Interviewer: What chemical problem does this site pose?

Designer: The target, a beta-hydroxyacyl-ACP dehydratase from unclassified Lentisphaerota, presents a strand edge with backbone groups available for hydrogen bonding. Acidic and aromatic side chains surround it, so a binder has to satisfy polar groups while covering greasy ones. All the structures and outcomes here are computed, not measured.

Interviewer: The target sequence is: MPQLFTEFDKTENIAMDVTQIMSLLPHRYPFLLVDNIISVIGTHVVAVKNTTYNEPIFRGYTPDYAVLSGAIQSEIVAQCGCASVLMRPGNQGKLAYYMSIDEAEFYHPVHPGDQLVCEVDLPEGKSRFGRGDGFIKVGDKVVSRTAMTFALISPETAPKEATE

The starting design, an 89-residue minibinder, is: GDDPDPNARLRIRFKYDKGNGRIIITITMENGKEYELIIDISDIDLSDEDDRAAVEEAISKFVNKVVKESGDEEIYIYMYDLYLLLPFV

Modelled complex:
Amino acid sequence: MPQLFTEFDKTENIAMDVTQIMSLLPHRYPFLLVDNIISVIGTHVVAVKNTTYNEPIFRGYTPDYAVLSGAIQSEIVAQCGCASVLMRPGNQGKLAYYMSIDEAEFYHPVHPGDQLVCEVDLPEGKSRFGRGDGFIKVGDKVVSRTAMTFALISPETAPKEATE
Amino acid sequence: GDDPDPNARLRIRFKYDKGNGRIIITITMENGKEYELIIDISDIDLSDEDDRAAVEEAISKFVNKVVKESGDEEIYIYMYDLYLLLPFV
Repeated sequence: MPQLFTEFDKTENIAMDVTQIMSLLPHRYPFLLVDNIISVIGTHVVAVKNTTYNEPIFRGYTPDYAVLSGAIQSEIVAQCGCASVLMRPGNQGKLAYYMSIDEAEFYHPVHPGDQLVCEVDLPEGKSRFGRGDGFIKVGDKVVSRTAMTFALISPETAPKEATE
Repeated sequence: GDDPDPNARLRIRFKYDKGNGRIIITITMENGKEYELIIDISDIDLSDEDDRAAVEEAISKFVNKVVKESGDEEIYIYMYDLYLLLPFV
């Protein structure tokens, strides 16, 4: 069995399969991009996305090359971070609104067949707004990073003048 | 290993400076030369087709200029990625 995460067996952590992730995140096929979470320790999360050419996320990009878009890579980081935050005490049942990408940087192309290991750190803050940082690796190579801003909202305060 | 790859031959950065309503795109070459595009979007609605097309045109012109000056056509791989990040601004 290939080692998905070097160092991982040394730590106590929370791991989640995709069914457990769906209990936290509203995303469903084909928009749920995280296959499994292997580690959540404190504010640090490690997750996996496997890529195959038959996925809908390859539909519609240019025919000159088969690469996983940087926007999808940033969304993977966002989903990993949101799952981590929603797991924390007091946050279950809230919504994690992905507000913006603050910064993204790309170093190497990602192709179908690559296994992405996404690592995200989301420090606890005092406000509903938080900033997360994450990067994606293929093998030993960091291929991209994303910094993002998100908000946690209780469902009863979501639309300003309405409850739903 | 847990840091961004500082030794990548080519680095493409997209930054949203929300405080000033700006998109900043940086292309850093292997020799350390940097090219920068700053786009003022404070009065731009990226959901509007014409506004989005204008930003995409600015990005396209910038990428073409960098490719012409550097000779590095690999940069074109990332141009579409920069367009796809616009909805997340």

How do they meet?

Designer: In the binder's first strand, Ile12, Phe14 and Tyr16 pair backbone to backbone with target Phe106, Ala104 and Asp102. Its second helix lies across a surface including target Gly70, Ala71 and Phe106, and its N-terminal loop reaches target Tyr107, Phe135 and Arg145. Each mutant is compared with the template, the best design so far.

Interviewer: Would you expect F88H to help this binder engage the target?

Designer: No, predicted engagement seems unaffected. Binder Phe88, in the second helix, rests against target Tyr98 and Ile101 and shares a backbone hydrogen bond with the latter. Histidine keeps only the tyrosine contact, but the pose shifts and binder Asp81 gains a hydrogen bond to target Ser69, which may compensate. The template stays.

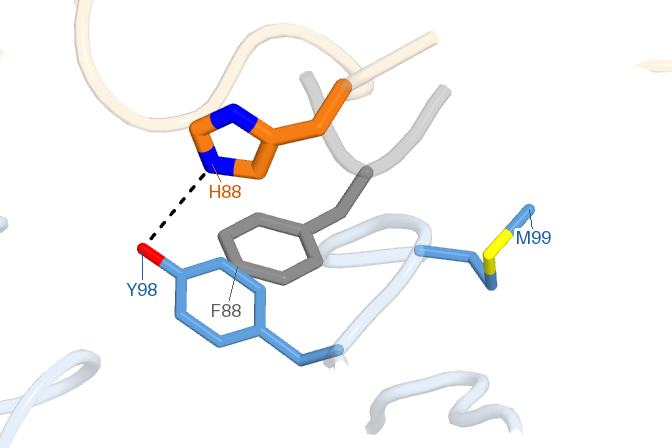
F88H near target Tyr98 and Met99, with the old binder overlaid on the new pose, the old side chain gray, the new one orange and target residues blue. The close-ups each come from a single predicted structure, whose polar contacts are dashed; the text goes by what most predictions agree on, which may be fewer bonds.

Interviewer: Tell me whether L10M/F14M/K15N affects binding.

Designer: It seems to: predicted binding weakens, and the pose is different. Binder Met10, in the loop, now bonds to the backbone of target Phe106. In the strand, Met14 meets target Ile101 and pairs with Asp102 instead of Ala104, while binder Asn15 loses lysine's faint contacts. That suggests a slipped strand register, though no single edit can be blamed.

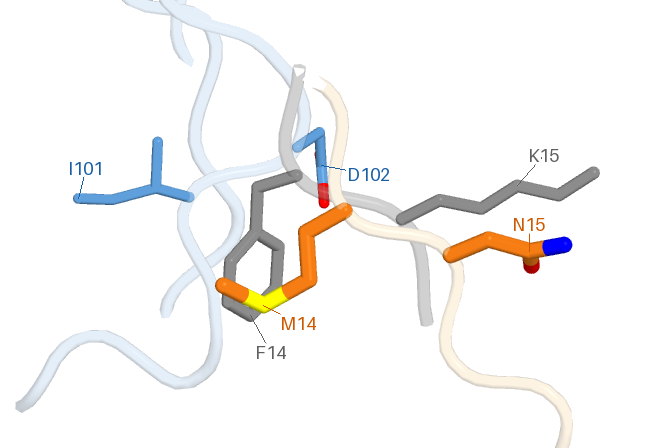
F14M and K15N beside target Ile101 and Asp102, with the old binder overlaid on the new pose.

Interviewer: Say whether L10K raises binding.

Designer: It doesn't; it lowers modelled binding. Lysine, like leucine, only grazes target Phe106 and Tyr107. Elsewhere, binder Arg13 gains a salt bridge to target Glu105, but binder Leu85 parts from target Phe106. The cost may be indirect, through looser hydrophobic packing.

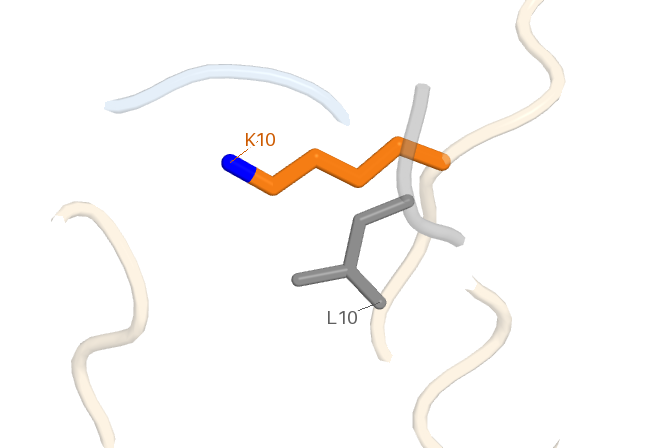
L10K, with no target residue near enough to draw.

Interviewer: Does F88I reduce the binder's affinity?

Designer: No, it leaves predicted affinity about as is, and the template stands. Isoleucine gives up phenylalanine's hold on target Tyr98 and Ile101, while binder Asp81 again gains a bond to target Ser69. The aromatic ring appears dispensable.

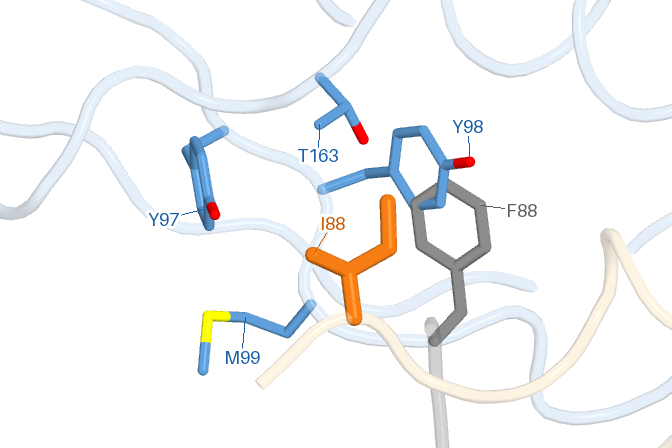
F88I near target Tyr97, Tyr98 and Met99, with the old binder overlaid on the new pose.

Interviewer: Would you expect D2L/L10I/L85V to help?

Designer: No, it should hinder engagement. Both loop positions keep their contacts, but binder Val85 no longer reaches target Ala71 and Phe106, and binder Tyr78 also leaves that phenylalanine. Valine may be too short for this hydrophobic patch, although the mutant doesn't isolate it.

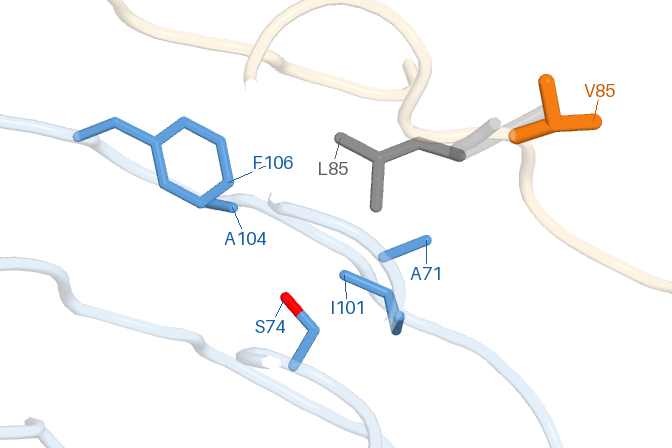
L85V among target Ala71, Ser74, Ile101, Ala104 and Phe106.

Interviewer: Tell me whether N7D affects binding.

Designer: It seems to: predicted binding improves, and this becomes the template. Asparagine has no stable contact and aspartate merely brushes target His108, but the surrounding loop trades partners. Binder Asp3 gains a salt bridge to target Arg145, and binder Pro4 and Pro6 settle against target Phe135 and Tyr107, respectively. Binder Pro4 and Asp5 leave that tyrosine, and Asp5 loses its bond to target His108. The benefit probably lies in this rearrangement.

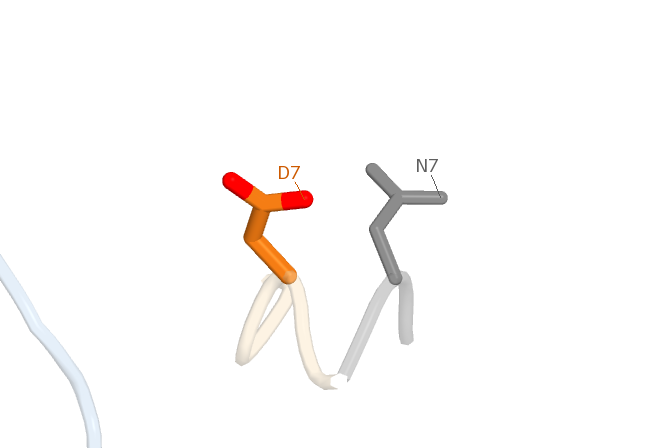
N7D, with no target residue within drawing range.

Interviewer: Say whether G1S/L84D/F88M raises binding.

Designer: It does in the prediction, so all three edits carry forward. Binder Ser1, like glycine, makes no lasting contact. In the helix, Asp84 swaps leucine's contact with target Ala71 for a hydrogen bond to target Ser69. Binder Met88 keeps phenylalanine's interactions and also reaches target Ala71 and Ser74, perhaps because it is flexible. Binder Pro6 loses touch with target Val142. The credit can't be divided among the edits.

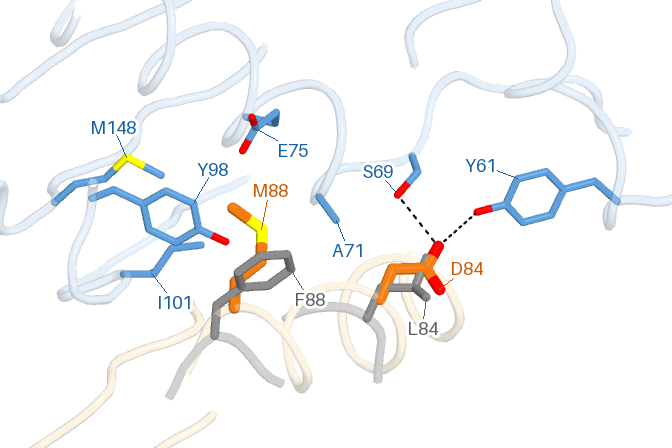
F88M and L84D with target Ser69, Ala71, Tyr98 and Ile101.

Interviewer: Does D3P reduce affinity?

Designer: No, computed affinity is about level, so the template keeps aspartate. Proline gives up the loop's salt bridge with target Arg145 and leans on target Phe135 instead. A nonpolar contact apparently substitutes for a charged one.

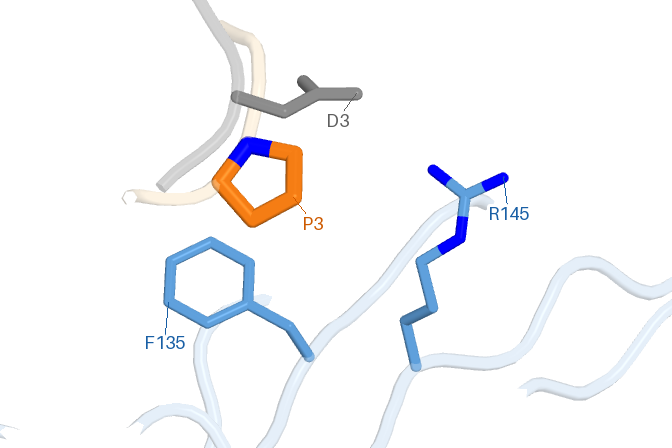
D3P beside target Phe135 and Arg145.

Interviewer: Would you expect L10H to help the binder engage?

Designer: No, it should hinder engagement. Histidine skims the same residues as leucine, but the pose shifts, and binder Pro4 and Pro6 come away from target Phe135, Val142 and Tyr107. New contacts from binder Arg13 to target Glu105, and from binder Tyr78 to target His108 and Pro109, seem not to repay that loss.

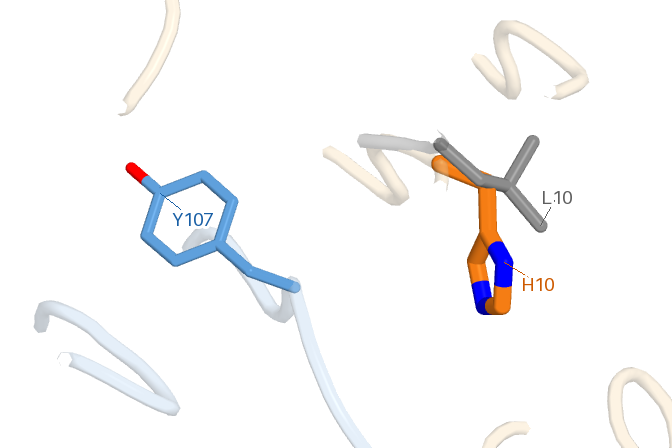
L10H next to target Tyr107.

Interviewer: Tell me whether P4W/R13I/D81E affects binding.

Designer: It seems to: modelled binding weakens sharply. Binder Trp4 leaves target Phe135 and Val142 for Tyr107, and binder Pro6 loses its hold. Binder Ile13 cannot form arginine's salt bridge with target Glu103. The longer Glu81 in the helix still touches target Ser69 and Gly70 but loses the hydrogen bond to the glycine's backbone. Any of these could contribute.

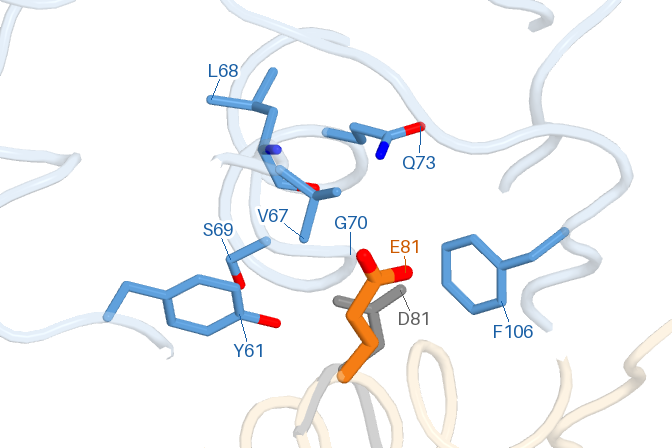
D81E near target Tyr61, Ser69, Gly70 and Phe106.

Interviewer: Say whether P6M raises binding.

Designer: It doesn't; predicted binding falls. Binder Pro6 lies against target Tyr107, and its backbone bonds to target His108. Methionine holds neither, and binder Pro4 and Tyr80 lose target Phe135 and Tyr61, respectively. Proline's rigid ring probably both shapes the loop and suits the aromatic face.

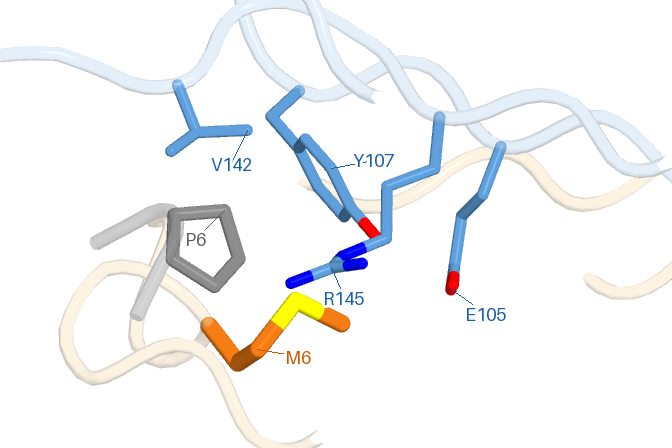
P6M with target Glu105, Tyr107, Val142 and Arg145.

Interviewer: Does D3L/I12S/K15D reduce affinity?

Designer: Yes, predicted affinity drops greatly. This mutant can't be placed reliably, so its contacts are unknown. The edits remove the charge that pairs with target Arg145, remove a hydrophobic partner of target Phe106, and put an acid near target Asp102 and Glu103. Each is a plausible cause.

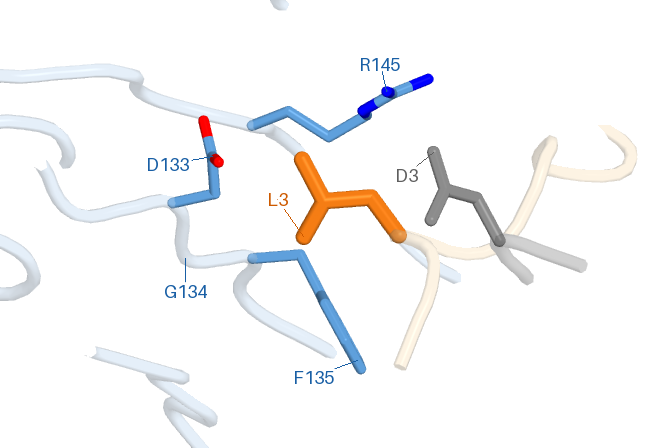
D3L with target Asp133, Gly134, Phe135 and Arg145.

Interviewer: Would you expect L10W to help?

Designer: No, it should hinder engagement severely. Tryptophan makes fuller contact with target Tyr107 than leucine does, and binder Met88 gains a backbone bond to target Tyr98. But binder Pro6 loses target Tyr107 and His108, and binder Pro4 loses target Phe135. The bulky ring may displace the loop.

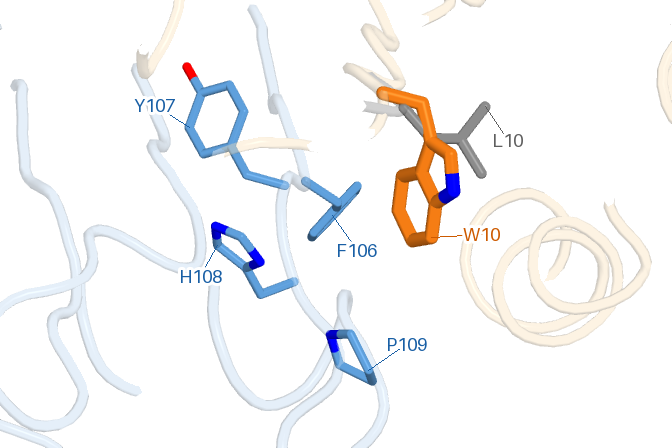
L10W beside target Phe106, Tyr107, His108 and Pro109.

Interviewer: Tell me whether D81S affects binding.

Designer: It seems to: computed binding improves, and serine joins the template. It keeps the helix's hydrogen bond to the backbone of target Gly70 while shedding aspartate's packing against target Ser69 and Gly70. A small neutral hydroxyl probably supplies that bond without the cost of stripping water from a charge.

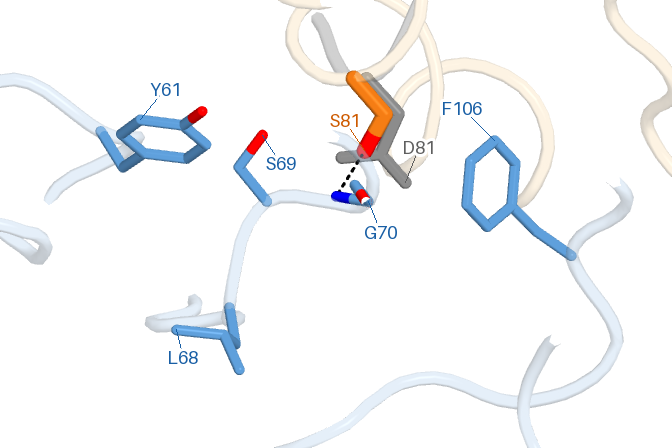
D81S near target Tyr61, Ser69, Gly70 and Phe106.

Interviewer: Say whether D84E raises binding.

Designer: It doesn't; predicted binding is flat, and aspartate stays. Either acid hydrogen-bonds to target Ser69, so the extra length seems tolerated, although binder Tyr80 loses contact with target Tyr61.

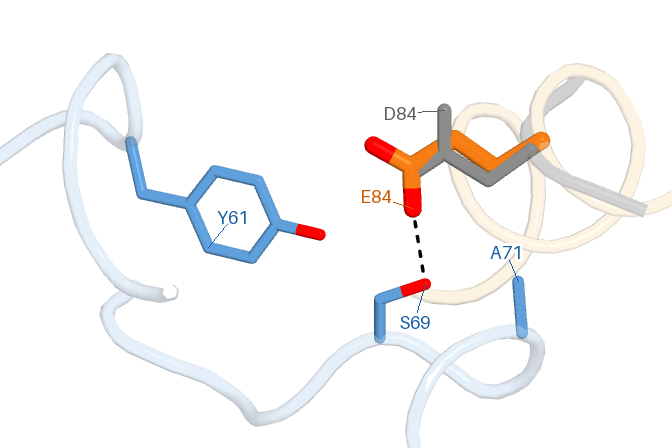
D84E with target Tyr61, Ser69 and Ala71.

Interviewer: Does Y78F reduce affinity?

Designer: No, expected affinity is much the same, and the template is unchanged. This helix ring still meets target Phe106 and now touches target His108, while binder Ile77 loses target Tyr65. The hydroxyl appears to add little.

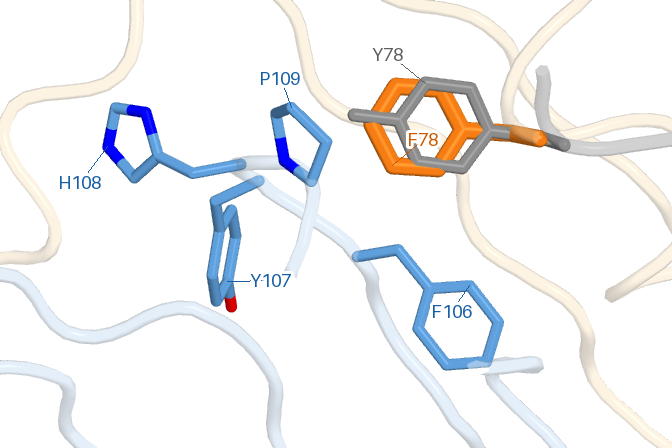
Y78F beside target Phe106, Tyr107, His108 and Pro109.

Interviewer: Would you expect I12D to help the binder engage?

Designer: No, it should hinder engagement greatly. Aspartate keeps the strand's backbone bond to target Phe106 but loses isoleucine's packing there, and the binder's loop prolines lose contacts too. Binder Arg13 and Lys18 gain salt bridges, apparently to little avail. A carboxylate is probably a poor neighbour for that greasy ring.

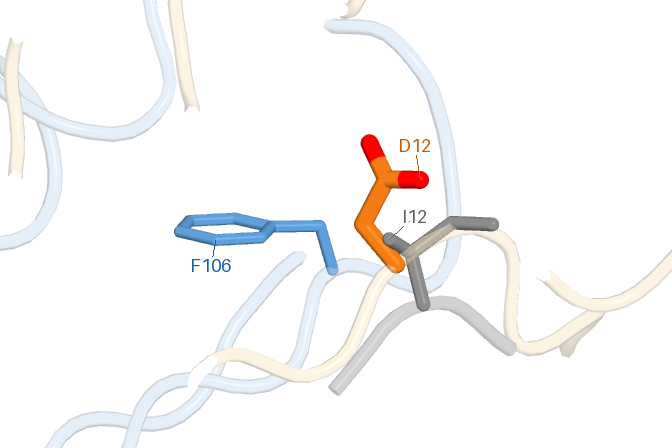
I12D next to target Phe106.

Interviewer: Tell me whether P6F/Y78P/L85W affects binding.

Designer: It seems to: predicted binding becomes far weaker. Binder Trp85 adds target Gly70 and Ala104 to leucine's contacts, but binder Phe6 only grazes target Tyr107, the loop loosens, and binder Pro78 loses target Phe106. Proline may also distort the helix, since it lacks a backbone hydrogen-bond donor. These effects can't be separated.

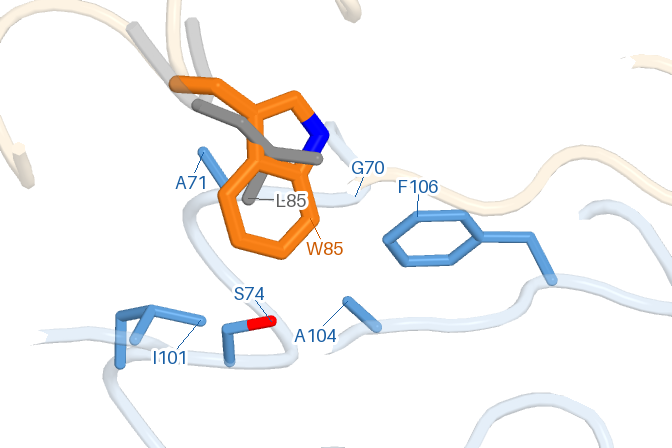
L85W among target Gly70, Ala71, Ala104 and Phe106.

Interviewer: Which design comes out best?

Designer: The one carrying G1S/N7D/D81S/L84D/F88M. It is predicted to bind far better than the start, with a confidently modelled interface.

Its sequence is: SDDPDPDARLRIRFKYDKGNGRIIITITMENGKEYELIIDISDIDLSDEDDRAAVEEAISKFVNKVVKESGDEEIYIYMYSLYDLLPMV

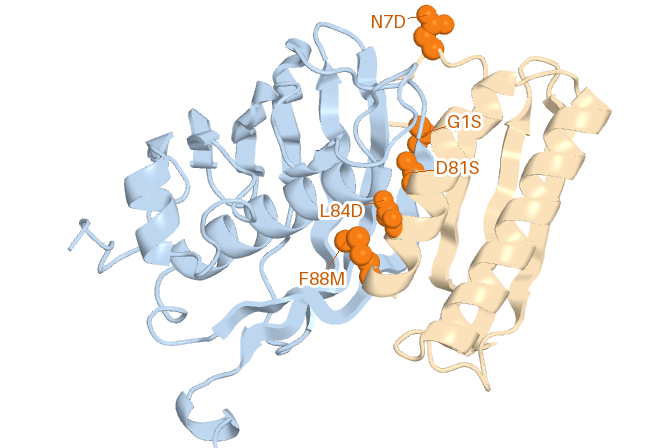
The whole final complex, with the target pale blue, the binder pale orange and side chains that differ from the start as orange spheres.

Interviewer: What does this target want from a binder?

Designer: The predictions favor a strand paired through binder positions 12, 14 and 16, with hydrophobic side chains around target Phe106: isoleucine at binder position 12, an aromatic ring at 78 and probably leucine at 85. Along the binder's helix, they favor a small neutral hydrogen-bonding group at 81 and accept either acid at 84. Methionine fits at 88, though that position seems tolerant.

In the binder's loop, they favor Asp7, Pro6 against target Tyr107, and leucine at 10, which may support the loop's shape despite scarcely touching the target. They disfavor an acid at 12, methionine at 6, and lysine, histidine or tryptophan at 10. New contacts generally don't compensate when they come at the expense of the loop's hold or the packing around target Phe106.